# Side-chain swaps in a minibinder against a bacterial TfoX domain protein

The surface this binder covers is rich in methionines and aromatic rings, with lysines among them. It is formed by strands and loops of the target, a bacterial TfoX N-terminal domain-containing protein. All structures and outcomes here come from a structure prediction model, and real binding may differ.

Target sequence: MATKKKEKSGWPGYREDVVQLLDELFDGDDGIVRGQMMGHPSWYVLVGGKKKLFVSAWEHGITLKLSEELANEMFEEGRGRPFEPMGPGKAMKGWVYVDKPDLDEIRSEEEMIHAARDYVSGGQG

Starting binder, 94 residues: SEEERQEREIERLQRELAEILRARRRLSPDEAYRRMKRIADRMARVAPEVDPDVFEFKLAALYYAFLYPGQPVPQDFGDPRAARYVREVLRLAQ

Here is the predicted structure of the unmutated complex.
């Protein structure tokens, strides 16, 4: 039976296979906490007792927080695009959206997912 | 105190956000976004101890509420203070 409000509202959803991928990636890592951000499964790294968000399962893939240098590299290589949850031209600074139909293409960004964790952990904020 | 001043400024900015939501019928989406973005940026400056990305996700949630009145808005931000701000803005806009 469908969830009417979520489907009718146009509010972005997420893919369960992506959630499973990220759960498996961080399984057993005591420094990583799974939570929620705006109804989306999200992963936080614990830094000095505070949670820092670095990746979320979002609509057709993931969005992750990277340094400007790495984000631009991903844009230039066609591996991701600016994260624009509020529509075109309304990008969230530093967030890269990886929306690939093939889960293996999302999995292949494991190095960048770890880079996102390291970025928010490193006090570059 | 400095904490009391910060709190009053955040409350004032919340009321400004609520006014934008109440003015939905008179504002275009782009104008509402620009006004909400300006307010979110001011909140980030007022509360520098809060992760700026929390204010960006709060902006997205409130912009969604502007576009789709009457629809539930997820309010789990991983930061209780951010969730409280969104709830309060939605309450004031009623």
């Amino acid at each position: 039976m469908a969830t009417k409000k979520k489907e009718k509202s146009g509010w972005p959803g997420y893919r369960e296979d992506v959630v499973q991928l990220l759960d498996e990636l961080f399984d057993g890592d005591d420094g990583i906490v799974r939570g929620q951000m705006m109804g989306h499964p999200s992963w936080y790294v614990l830094v000095g007792g505070k949670k820092k968000l670095f990746v979320s399962a979002w609509e057709h893939g993931i969005t992750l927080k990277l340094s400007e240098e790495l984000a631009n590299e991903m844009f230039e290589e066609g591996r991701g695009r600016p994260f624009e949850p509020m529509g075109p031209g309304k990008a969230m600074k530093g967030w890269v959206y990886v929306d690939k139909p093939d889960l293996d293409e999302i999995r292949s960004e494991e190095e960048m997912i770890h880079a996102a964790r390291d970025y928010v952990s490193g006090g570059q904020g | 105190s400095e904490e009391e001043r910060q709190e009053r400024e955040i409350e004032r900015l919340q009321r400004e956000l609520a006014e934008i939501l109440r003015a939905r019928r008179r504002l275009s989406p782009d104008e509402a976004y620009r006004r909400m973005k300006r307010i979110a940026d001011r909140m980030a400056r007022v509360a520098p101890e809060v992760d700026p990305d929390v204010f960006e996700f709060k902006l997205a949630a409130l912009y969604y509420a502007f576009l789709y009145p009457g629809q539930p808005v997820p309010q789990d931000f991983g930061d209780p203070r951010a969730a409280r701000y969104v709830r309060e803005v939605l309450r004031l806009a009623q």

The binder meets the target mainly through its third helix and the following loop, with further contacts from its second helix. Each candidate is built on the baseline, the best design so far, and compared with it.

## E56D and F57N

Q: What happens when E56D and F57N are made in the binder's third helix?

A: Predicted binding is weaker. The binder's Phe57 rests against the target's Met37, Met38, Leu53, Phe83, Met92 and Trp95, whereas Asn57 only grazes Met92. Shortening Glu56 to Asp loosens its contact with Met92 too. The binder's Asp53 loses the target's Trp95, although its Asp51 gains a salt bridge to Lys52. A small polar side chain probably cannot fill this greasy pocket.

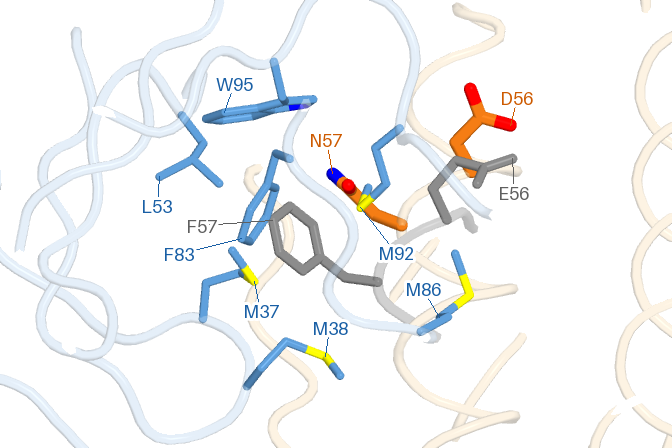
F57N and E56D near the target's Met37, Met92 and Trp95, with old side chains gray, new ones orange and target residues blue. In every panel, a dashed line is a polar contact in that particular model; the discussion ignores those that don't recur across predictions.

## F57L and L59Q

Q: How does the binder fare with F57L and L59Q?

A: The pair is predicted to impair binding. Leu57 is hydrophobic, but of the ring's partners it keeps only the target's Met37 and Met92. Gln59 scarcely reaches the target's Met86, which Leu59 lay against. Either loss of nonpolar contact could be responsible.

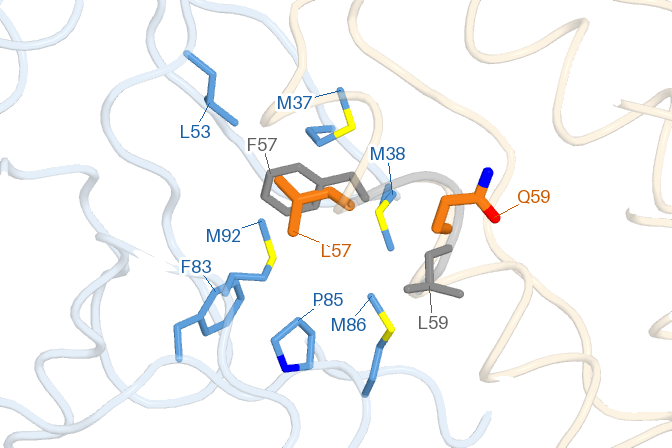
F57L and L59Q with the target's Met37, Met86 and Met92.

## Y33E and D53E

Q: What comes of Y33E in the second helix and D53E in the third?

A: The candidate scores far below the baseline, and the model cannot place it reliably on the target. In the baseline, Tyr33 leans on the target's Met86 and Lys90, while Asp53 forms a salt bridge with Lys65 and a hydrogen bond with Trp95. Losing the ring or lengthening the acid might disrupt these contacts, but neither swap is tested alone.

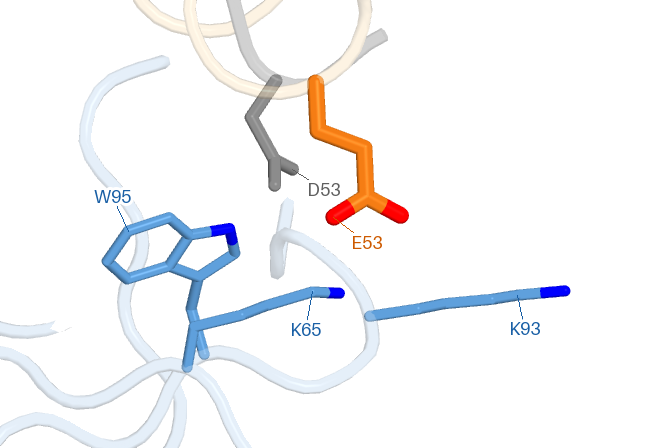
D53E with the target's Lys65, Lys93 and Trp95.

## V54I

Q: Does V54I, which adds one carbon in the third helix, matter?

A: Predicted binding is essentially unchanged. Neither valine nor isoleucine makes lasting contact with the target here, so the baseline keeps Val54.

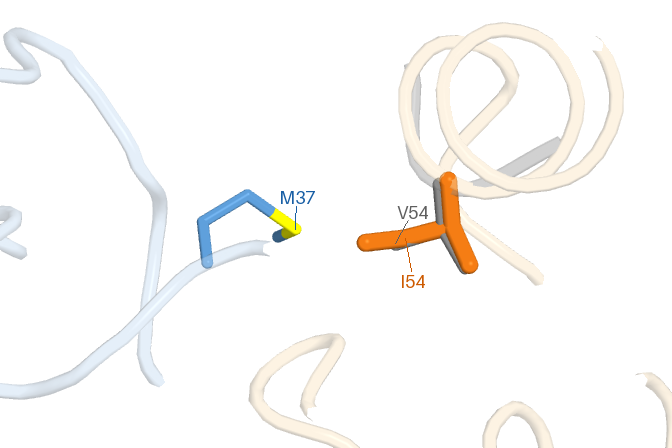
V54I with the target's Met37.

## F57E and L59M

Q: What is the effect of F57E together with L59M?

A: This candidate is less likely to bind, by the model. Met59 preserves the contact with the target's Met86, but Glu57 merely brushes Leu53. The binder's Asp53 also loses Trp95, and its Phe77 loses Met38. The charge is the likelier culprit, since a carboxylate is costly to bury among nonpolar side chains.

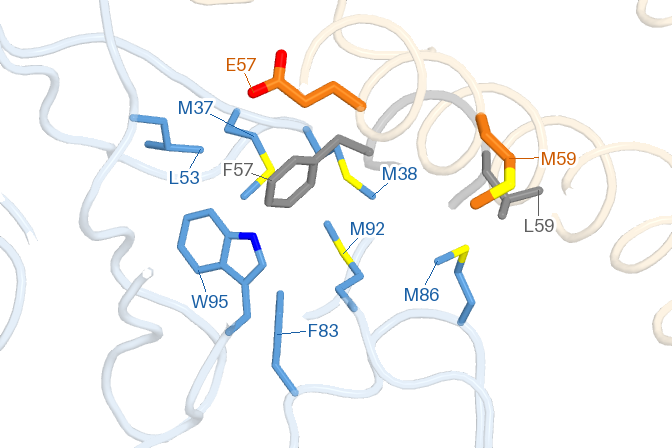
F57E and L59M with the target's Met38, Leu53, Met86 and Trp95.

## L59Y and Y63V

Q: How do L59Y and Y63V, a helical turn apart, affect the design?

A: Predicted binding is much weaker. Both original binder residues lie against the target's Met86. Val63 still does, while Tyr59 hardly meets it. The bulkier ring may fit poorly at 59, but this modest change in contacts does not fully explain so large a drop.

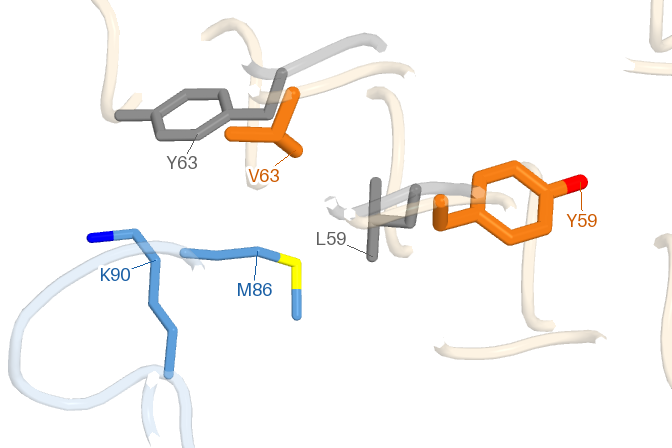
Y63V and L59Y with the target's Met86 and Lys90.

## E56F and F57K

Q: What if E56F and F57K shift the phenyl ring one position back?

A: The swaps are predicted to impair binding severely, and no dependable bound arrangement emerges. Glu56 originally touches the target's Met92, and Phe57 occupies the pocket. Neighbors on a helix point in different directions, so a ring at 56 probably cannot stand in, and lysine brings a charge to a nonpolar site.

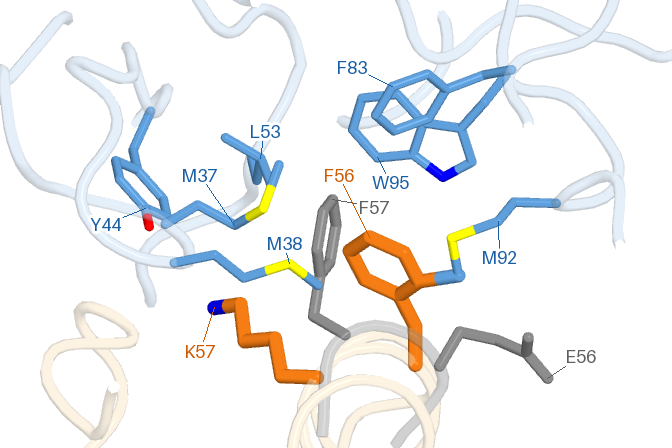
F57K and E56F with the target's Met37, Phe83, Met92 and Trp95.

## E56R and F57I

Q: What do E56R and F57I do at the same two positions?

A: The design falls far below the baseline, and its position on the target is uncertain. There are no trustworthy new contacts to compare with the old ones around the target's Met92. Isoleucine lacks the ring's reach and flat face, and arginine reverses the charge at 56. Either could contribute.

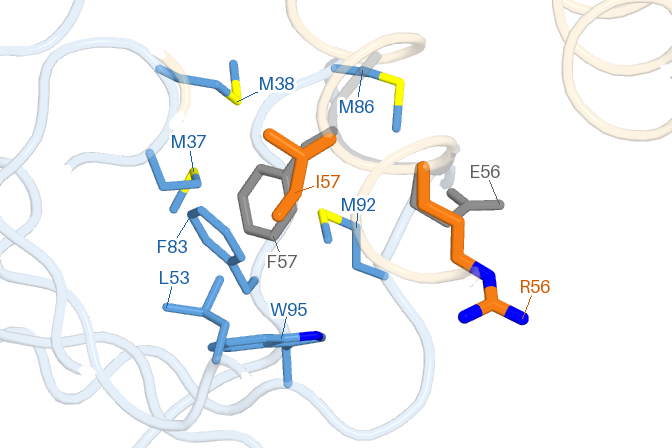
F57I and E56R with the target's Met37, Met92 and Trp95.

## Y33W and A61Q

Q: How does the design respond to the larger side chains of Y33W and A61Q?

A: By the model, it is much less likely to bind. Trp33 keeps the tyrosine's contacts with the target's Met86 and Lys90, but Gln61 only skims Met38, against which Ala61 sat. The binder's Asp53 loses Trp95 and its Glu56 loses Met92, while its Asp76 gains a backbone hydrogen bond to Tyr44. Extra bulk at 61 may displace the helix, though Trp33 could share the blame.

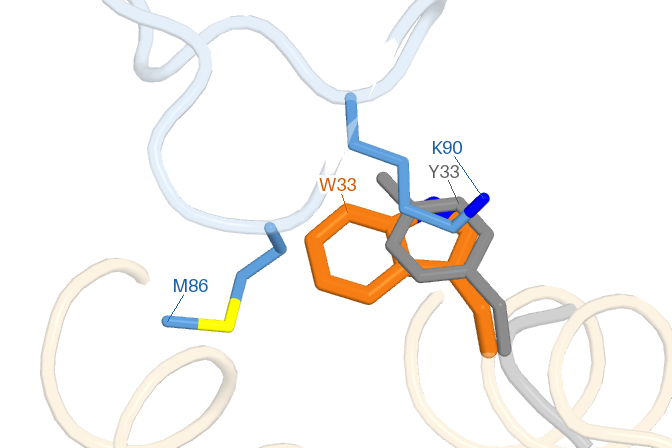
Y33W with the target's Met86 and Lys90.

## G78N

Q: What does G78N do in the loop after the third helix?

A: The candidate scores about level with the baseline, which keeps its glycine. Gly78 has only glancing contact with the target's Gln36, Tyr44 and Lys51, and Asn78 with Gln36 alone. Little seems to be at stake in this exchange.

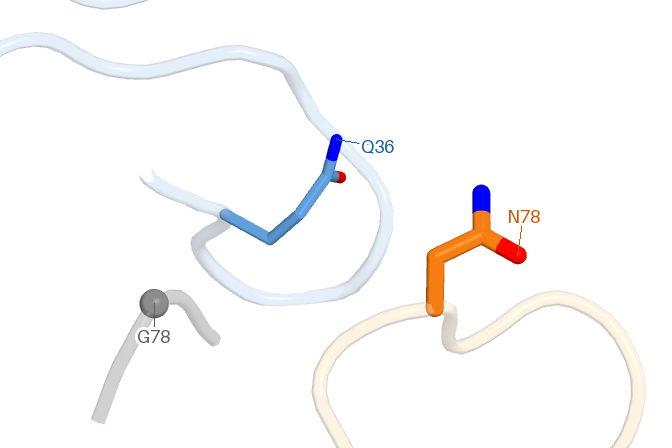
G78N near the target's Gln36, with the old binder laid onto the new pose.

## A60V and Y64M

Q: What follows from A60V and Y64M in the third helix?

A: Predicted binding is stronger, and this candidate becomes the baseline. Val60 retains alanine's contacts with the target's Met38 and Met86 and adds Pro85. Met64 touches Trp11, as the tyrosine did, and also reaches Met86. The binder's Asp76 gains a hydrogen bond to the backbone of Gly39, while its Glu56 loses Met92. Fuller nonpolar packing plausibly helps, though the credit cannot be divided between the swaps.

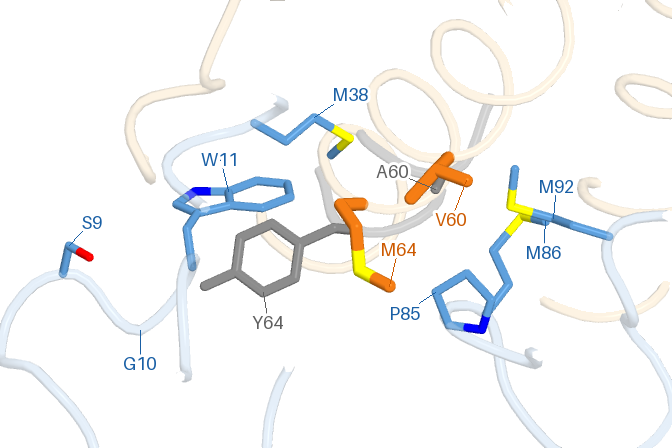
Y64M and A60V with the target's Trp11, Met38, Pro85 and Met86.

## F57M and A61W

Q: How do F57M and A61W perform on this baseline?

A: They are predicted to impair binding sharply. Met57 keeps most of the ring's partners but loses the target's Trp58 and Phe83. Trp61 adds Trp11 to alanine's contact with Met38, and the binder's Val60 gains Met92. However, the binder's Pro74 loses Trp11 and its Asp53 loses Trp95. As with glutamine, a large residue at 61 may crowd the interface, and the missing ring at 57 may cost as well.

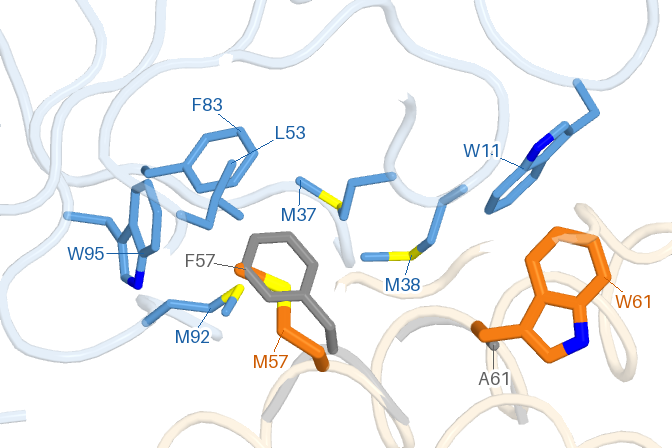
F57M and A61W with the target's Trp11, Met38, Phe83 and Trp95.

## K58G and F77L

Q: Where do K58G in the third helix and F77L in the following loop leave the design?

A: It scores above the baseline and replaces it. Binder position 58 has no persistent target contact before or after. Leu77 holds the target's Met38 but gives up Met37, which the binder's Asp76 now touches. The binder's Val60 gains Met92, while its Phe57 loses Phe83 and its Ala61 loses Met38. These mixed changes do not clearly explain the gain.

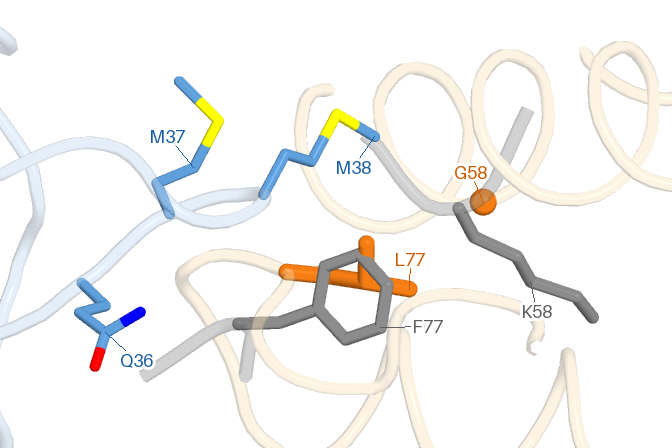
F77L and K58G with the target's Gln36, Met37 and Met38.

## E49S and Q71L

Q: What is the result of the loop swaps E49S and Q71L?

A: Predicted binding is weaker. Binder position 49 has no regular target contact either way. Gln71 hydrogen-bonds to the target's Ser9, whereas Leu71 lies against Gly10 and Trp11. The binder's Pro72 gains a backbone hydrogen bond to Trp11, and its Asp76 loses Met37. The new contacts may not repay those lost, or removing Glu49's charge may matter.

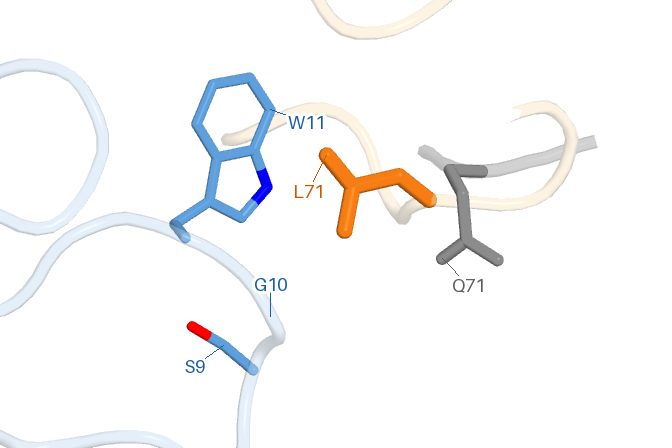
Q71L with the target's Ser9, Gly10 and Trp11.

## Y63Q and R81W

Q: What about Y63Q paired with R81W in the fourth helix?

A: The model makes this candidate less likely to bind. Tyr63 spans the target's Met86 and Lys90, but Gln63 keeps only Met86, and position 81 makes no sustained contact in either form. The binder's Val60 trades Met38 and Met92 for Trp58, its Phe57 gains Trp58 and Phe83, and its Asp76 loses Met37. Together with the valine tried earlier, this suggests that 63 prefers a ring, though neither swap is isolated.

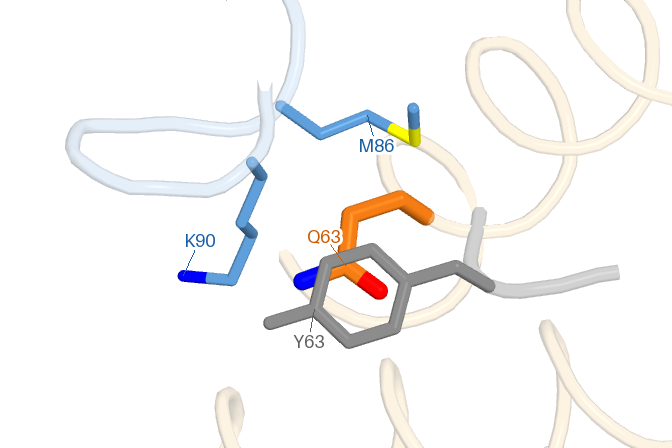
Y63Q with the target's Met86 and Lys90.

## F55V

Q: What does F55V do by itself in the third helix?

A: It is predicted to improve binding and is carried forward. Neither side chain at 55 has a stable target contact. Nearby, the binder's Glu56 regains the target's Met92 and its Phe57 gains Met38 and Trp58, while its Val60 loses Met92 and its Asp76 loses Met37. The effect appears indirect, perhaps a change in how the helix settles.

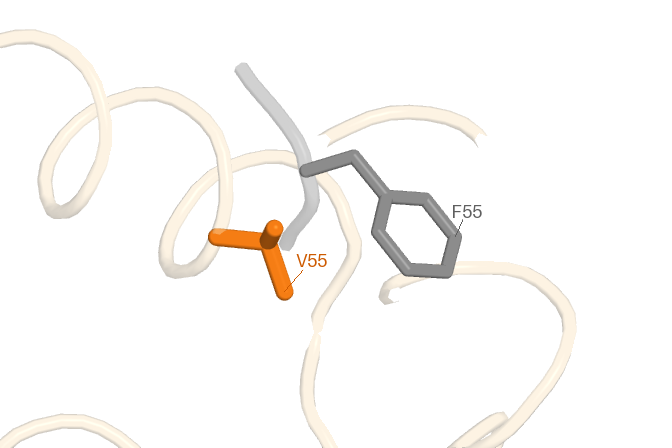
F55V, with no target residue close enough to be drawn.

## The resulting design

The best design overall carries F55V, K58G, A60V, Y64M and F77L. Its predicted binding is much stronger than that of the start, and the model is confident of the interface.

Final sequence: SEEERQEREIERLQRELAEILRARRRLSPDEAYRRMKRIADRMARVAPEVDPDVVEFGLVALYMAFLYPGQPVPQDLGDPRAARYVREVLRLAQ

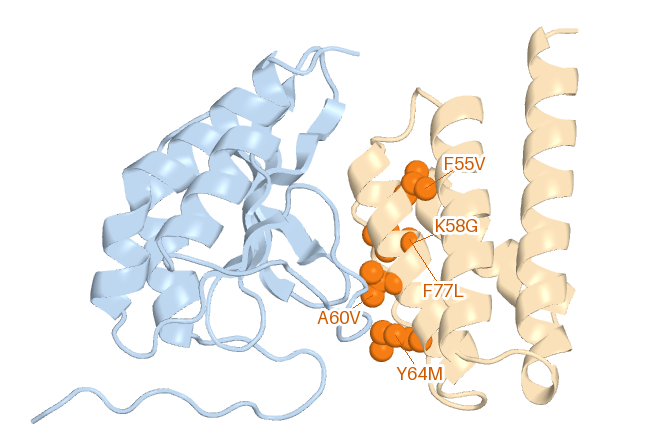
The whole final complex, with the target pale blue, the binder pale orange and side chains that differ from the start as orange spheres.

## What this target wants from a binder

The predictions favor phenylalanine at binder position 57, in the pocket lined by the target's Met37, Met38, Leu53, Trp58, Phe83, Met92 and Trp95. Every candidate replacing it fares worse, although each carries a second swap. Beside it, they favor Asp53, whose short acidic side chain engages the target's Lys65 and Trp95.

Around the target's Met86, the favored binder has tyrosines at 33 and 63, leucine at 59 and valine at 60, and its Asp30 pairs with Lys90. Its nonpolar Met64, Pro74 and Leu77 cover the target's Trp11, Met37 and Met38, while its Asp76 hydrogen-bonds to the backbone of Met38 and Gly39.

The predictions argue against polar, charged or aliphatic replacements at 57, bulk at 61 and loss of the ring at 63, with the caution that these come from paired swaps. They also favor valine over phenylalanine at 55, so positions that do not touch the target deserve attention too.